Substitutions in a nanobody against a mycobacterial DUF3060 protein

The target is a DUF3060 domain-containing protein from Mycobacterium sp., or possibly one domain of it. The site is a face of β-strands with adjoining loops, mixing polar, charged and hydrophobic side chains.

Target sequence: MQWSTPCRAVAAAAVAIAFASAAGAPSGHAKNGDTHITGEGVEETVDCNGATLLVDGTRNTVNALGTCWAVSVMGSGHTVVADNVIHDITVYGSNESVFFKNGDPVVWDRGRELGMTNRISHVGS

Starting nanobody: QVQLVESGGGLVQPRGSLRLSCAASGFTFSIIFTSWYRQAPGKEREMVSTIFARSGTTNYSDSVKGRFTISRDNAKNTVYLHMNSLKPEDTAVYYCNAITFDGEPWGQGTQVTVSS

All structures and binding outcomes here are predictions, with no measurements behind them. Numbering runs sequentially along each chain, without an antibody scheme, and residues are the nanobody's unless marked as the target's. Each mutant is made from and compared with the template, the best design so far.

1. Problem: F52 in CDR2 packs against target E43, E44 and T61. Is F52I predicted to be an improvement or a regression? Solution: A large regression. No reliable pose emerges. A branched isoleucine probably cannot cover this stretch of strand as the flat ring does.

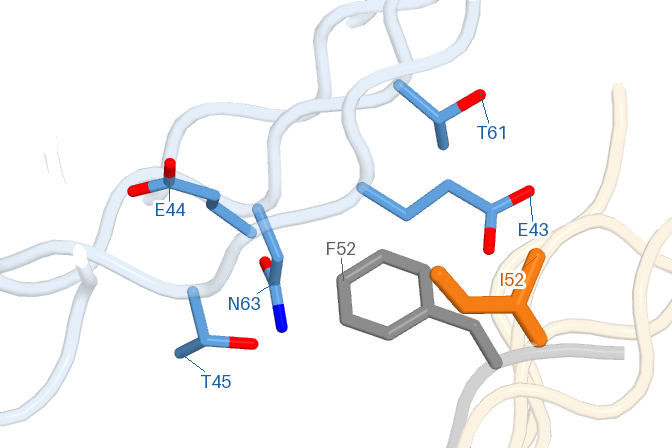
F52I near target E43, E44, T45, T61 and N63, with the old side chain gray, the new one orange and the target's residues blue. These views use one predicted model apiece and draw its polar contacts as dashes; only those that persist from model to model count as bonds in the text.

2. Problem: In CDR2, T50 grazes target T45 and N63, and G56 grazes target E43. Is T50D/G56P a stronger or weaker predicted binder? Solution: Much weaker, with no dependable placement. Aspartate may bury a charge and proline may strain the loop, but their effects cannot be separated.

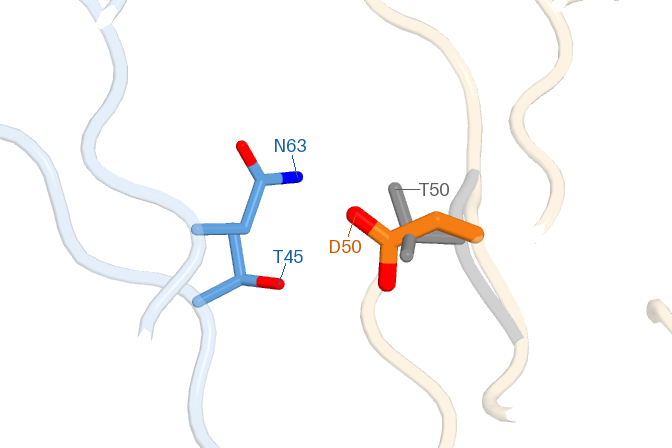
T50D, overlaid on the template's pose, near target T45 and N63.

3. Problem: F33 in CDR1 rests on target N63 and V81, while the backbone of F101 in CDR3 hydrogen-bonds to target R119. Is F33Y/F101S a predicted downgrade? Solution: Yes, a large one, and the binding mode becomes uncertain. The added hydroxyl may crowd the interface, or serine may loosen CDR3.

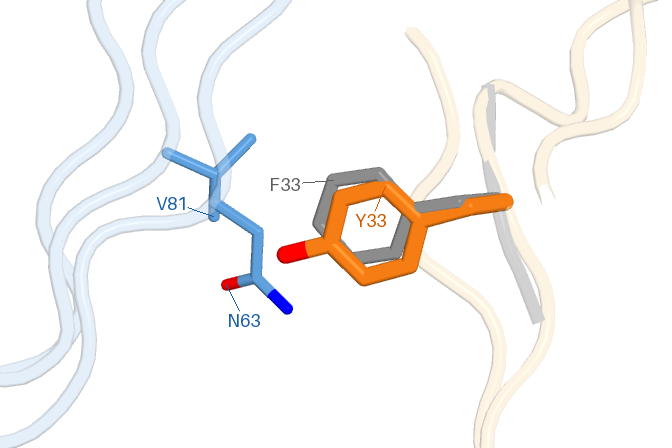
F33Y near target N63 and V81.

4. Problem: I32 in CDR1 lies against target T79. After I32F, is the nanobody expected to attach better? Solution: No, far less well. It finds no convincing pose, perhaps because the ring is too bulky for this spot.

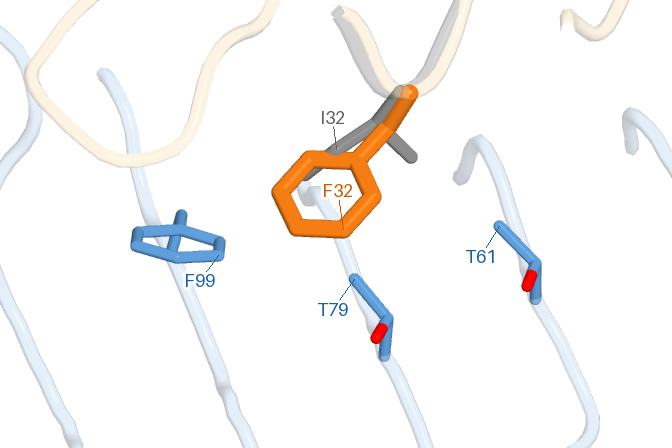
I32F, overlaid on the template's pose, near target T61, T79 and F99.

5. Problem: R54 in CDR2 hydrogen-bonds to the backbone of target G41 and R59, and packs and forms a salt bridge with target E43. Predicted verdict on R54E? Solution: Detrimental, leaving the pose unresolved. Glutamate cannot donate those hydrogen bonds and probably repels target E43.

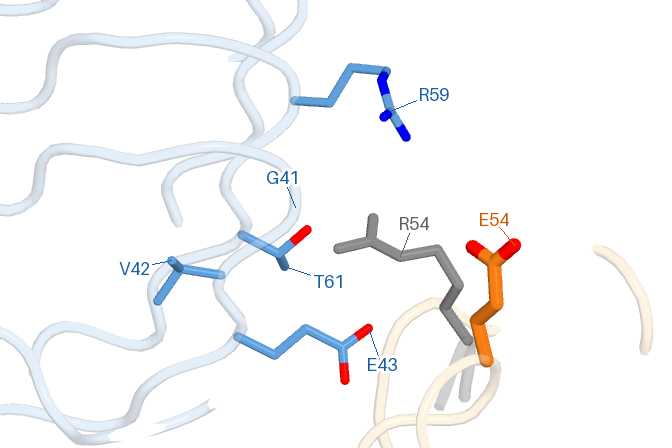
R54E, overlaid on the template's pose, near target G41, E43 and R59.

6. Problem: T50 only brushes target T45 and N63. Is T50N a predicted improvement or regression? Solution: A large regression, without a trustworthy pose. Even an uncharged replacement fares badly, suggesting that threonine's compact, branched shape matters, though its light contacts do not explain the size of the loss.

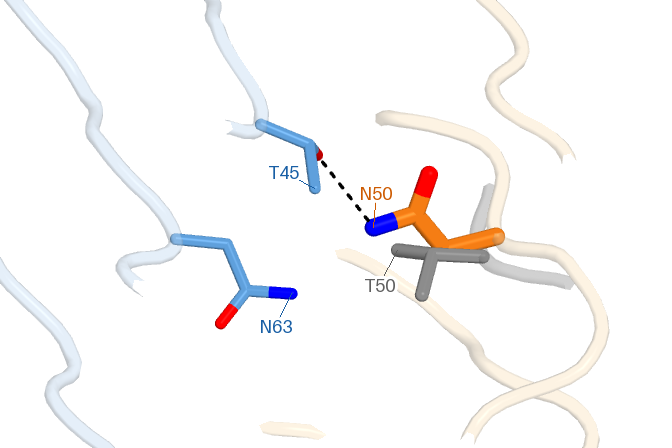
T50N near target T45 and N63.

7. Problem: S55 in CDR2 hydrogen-bonds to target E43, and G103 in CDR3 has no lasting target contact. Should S55P/G103T bind more strongly or more weakly, by prediction? Solution: Much more weakly, with no settled placement. Proline has no hydrogen-bond donor, and threonine restricts a flexible backbone. Either could be responsible.

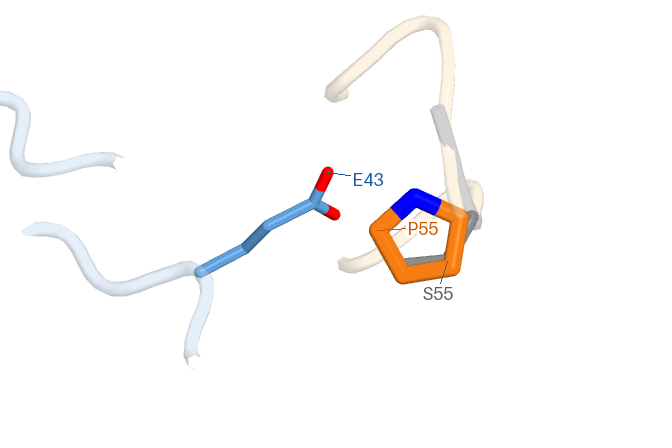
S55P, overlaid on the template's pose, near target E43.

8. Problem: E104 in CDR3 packs against target K101 and forms a salt bridge with it. Does the model count E104K as a downgrade? Solution: Yes, a downgrade, and the pose is no longer well defined. Repulsion between the two lysines is a likely cause.

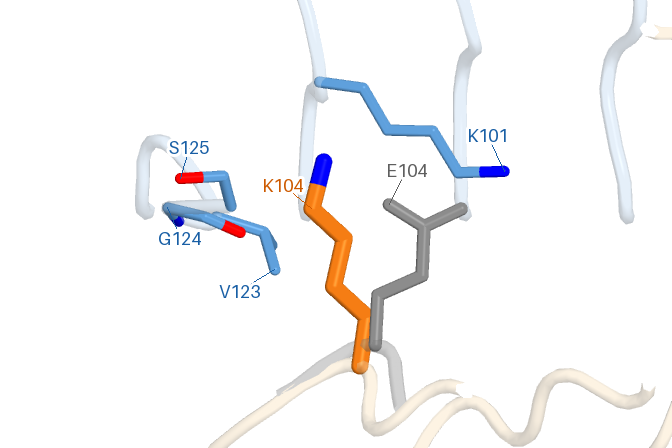
E104K near target K101, V123, G124 and S125.

9. Problem: S35 in CDR1 makes faint contact with target N63. Is the S35K mutant expected to attach better? Solution: No, far less well. No credible complex forms, plausibly because a long, charged side chain lacks room where serine fits.

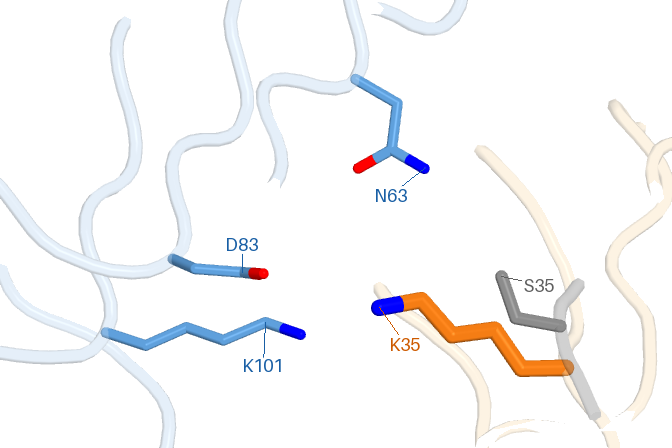
S35K near target N63, D83 and K101.

10. Problem: F101 bonds through its backbone to target R119, and E104 pairs with target K101. Predicted verdict on F101P/E104S? Solution: Strongly beneficial, and this becomes the template. P101 keeps the backbone bond and packs on target F99, which I32 now also reaches. S104 gives up the salt bridge and skims target K101, V123 and G124. S55 now bonds to target E43 through the backbone. Proline may stiffen CDR3 and serine may let it settle closer, but this mutant cannot divide the credit.

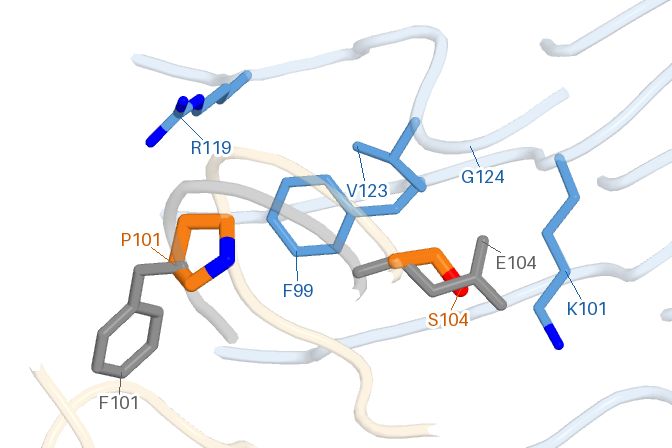
F101P/E104S near target F99, K101, R119, V123 and G124.

11. Problem: In CDR3, I99 touches target V81, while P101 meets target F99 and R119. Is I99L/P101A a predicted improvement or regression? Solution: A large regression. Both positions keep their partners, but the pose moves, T50 loses a hydrogen bond to target N63, and S55 returns to its earlier bond with target E43. These contacts explain little; altered shape or lost rigidity may be to blame.

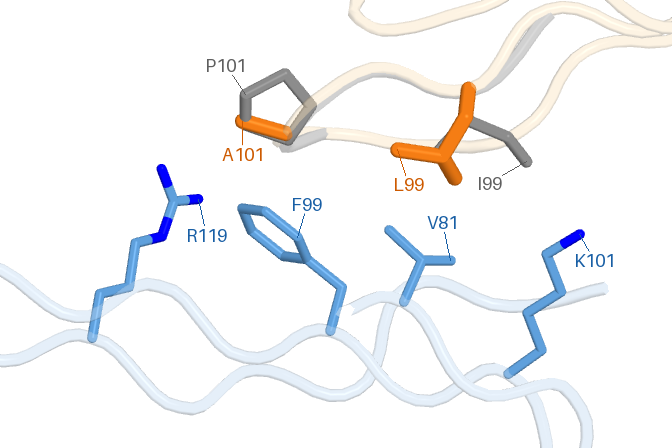
I99L/P101A, with the template overlaid on the new pose, near target V81, F99, K101 and R119.

12. Problem: N97 in CDR3 just reaches target K101. Is N97I a stronger or weaker predicted binder? Solution: Much weaker, with its placement in doubt. So slight a contact cannot account for this; asparagine may support the base of the loop.

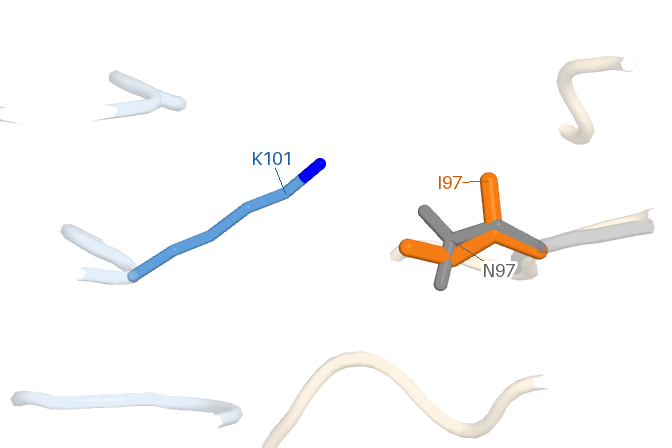
N97I, overlaid on the template's pose, near target K101.

13. Problem: F33 spans target N63 and V81. Should F33L be considered a predicted downgrade? Solution: Yes, a downgrade. The nanobody shifts and S104 gains packing on target V123, but L33 holds only target N63. Leucine seems too small to cover both partners.

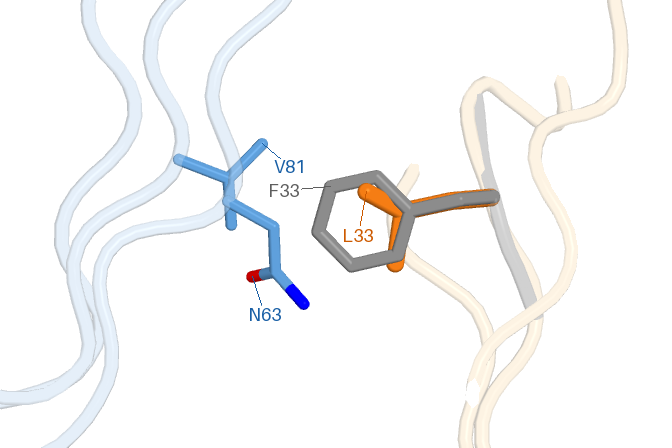
F33L, with the template overlaid on the new pose, near target N63 and V81.

14. Problem: I99 packs only against target V81. After I99M, is the nanobody expected to attach better? Solution: Yes, better, and the substitution is carried forward. In a shifted pose, M99 reaches target V81, F99 and V123, and S104 gains a backbone-to-backbone hydrogen bond with target G124. The long, flexible side chain probably fills this hydrophobic patch well enough to outweigh losing the bond between T50 and target N63.

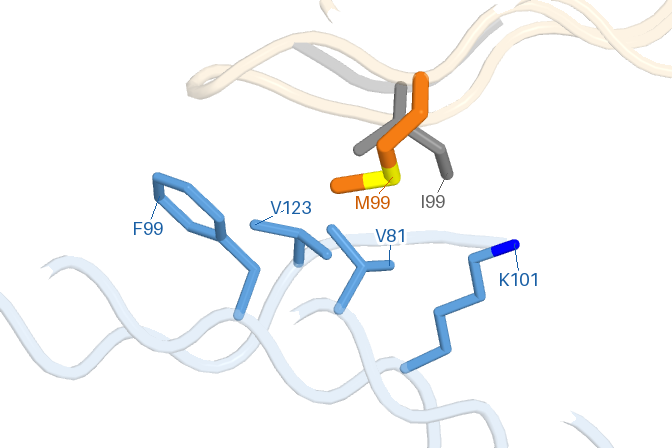
I99M near target V81, F99, K101 and V123.

15. Problem: S55 makes a backbone hydrogen bond with target E43. Predicted verdict on S55K? Solution: Beneficial, and it joins the template. K55 keeps that bond, packs on target G41 and E43, and hydrogen-bonds to the backbone of target G41. R54 loses its contacts with both, including the salt bridge, and sits near the like-charged target R59. Lysine apparently takes over from arginine beside this acidic strand and more than repays the cost.

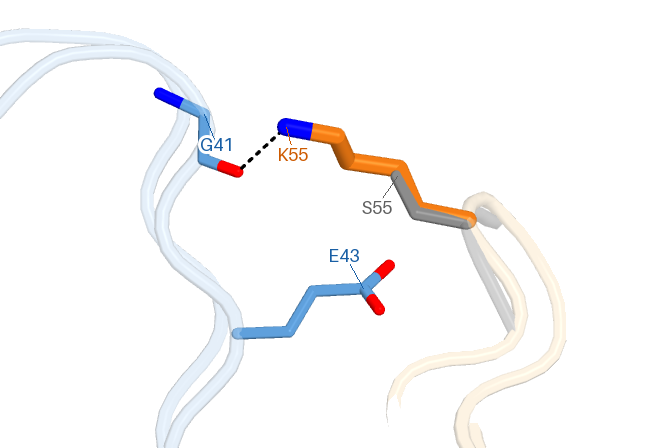
S55K, with the template overlaid on the new pose, near target G41 and E43.

16. Problem: G56 scarcely meets target E43. Is G56N a predicted improvement or regression? Solution: Neither; it performs on par, and the template keeps glycine. N56 touches target E43 just as lightly and probably faces solvent.

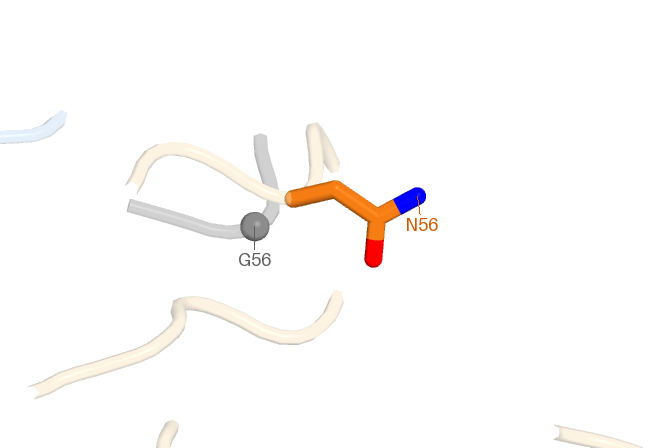
G56N, with no target residue close enough to be drawn.

17. Problem: S104 bonds backbone to backbone with target G124 and packs on target S125. Is S104E a stronger or weaker predicted binder? Solution: Weaker, so serine stays. E104 regains its packing and salt bridge with target K101 but loses both contacts with the target's tail. In this template, a close fit there appears to be worth more than the charge pair.

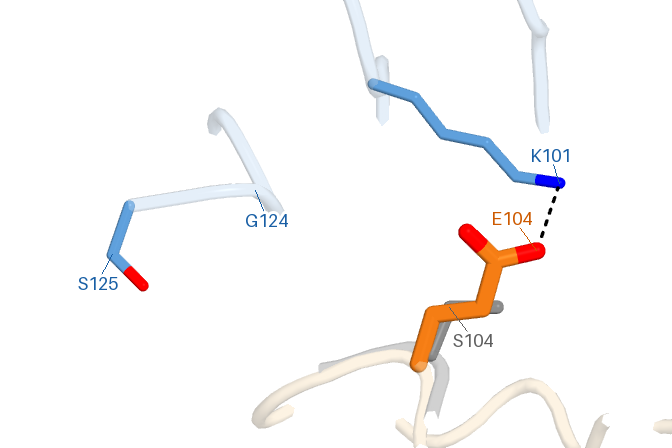
S104E near target K101, G124 and S125.

The best design is the mutant from problem 15. It carries S55K/I99M/F101P/E104S and is predicted to bind far better than the starting nanobody, with a confidently modelled interface.

Final sequence: QVQLVESGGGLVQPRGSLRLSCAASGFTFSIIFTSWYRQAPGKEREMVSTIFARKGTTNYSDSVKGRFTISRDNAKNTVYLHMNSLKPEDTAVYYCNAMTPDGSPWGQGTQVTVSS

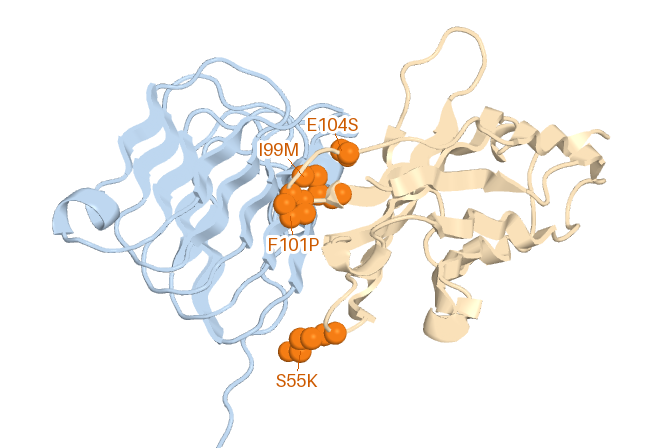
The final complex, with the target pale blue, the nanobody pale orange and the side chains that differ from the start as orange spheres.

Against this target, the predictions favor phenylalanines at 33 and 52 lying across the strands, and hydrophobic cover for target V81, F99 and V123, supplied by a flexible M99 with I32 and P101 alongside. Around target G41 and E43 they favor positive charge and hydrogen-bond donors, as in R54, K55 and T57. At 104 they prefer a small serine beside the target's tail. The model also retains N59 bonded to target T45, D102 paired with target R119 and framework M47 against target L65, though substitutions at 47, 57, 59 and 102 are untested.

The predictions disfavor aliphatic replacements for the two rings, a ring at 32, an acid at 54 and either charge at 104. They also caution against treating light contacts as free to change: S35, T50 and N97 all fare badly with the replacements tried, although position 56 accepts asparagine.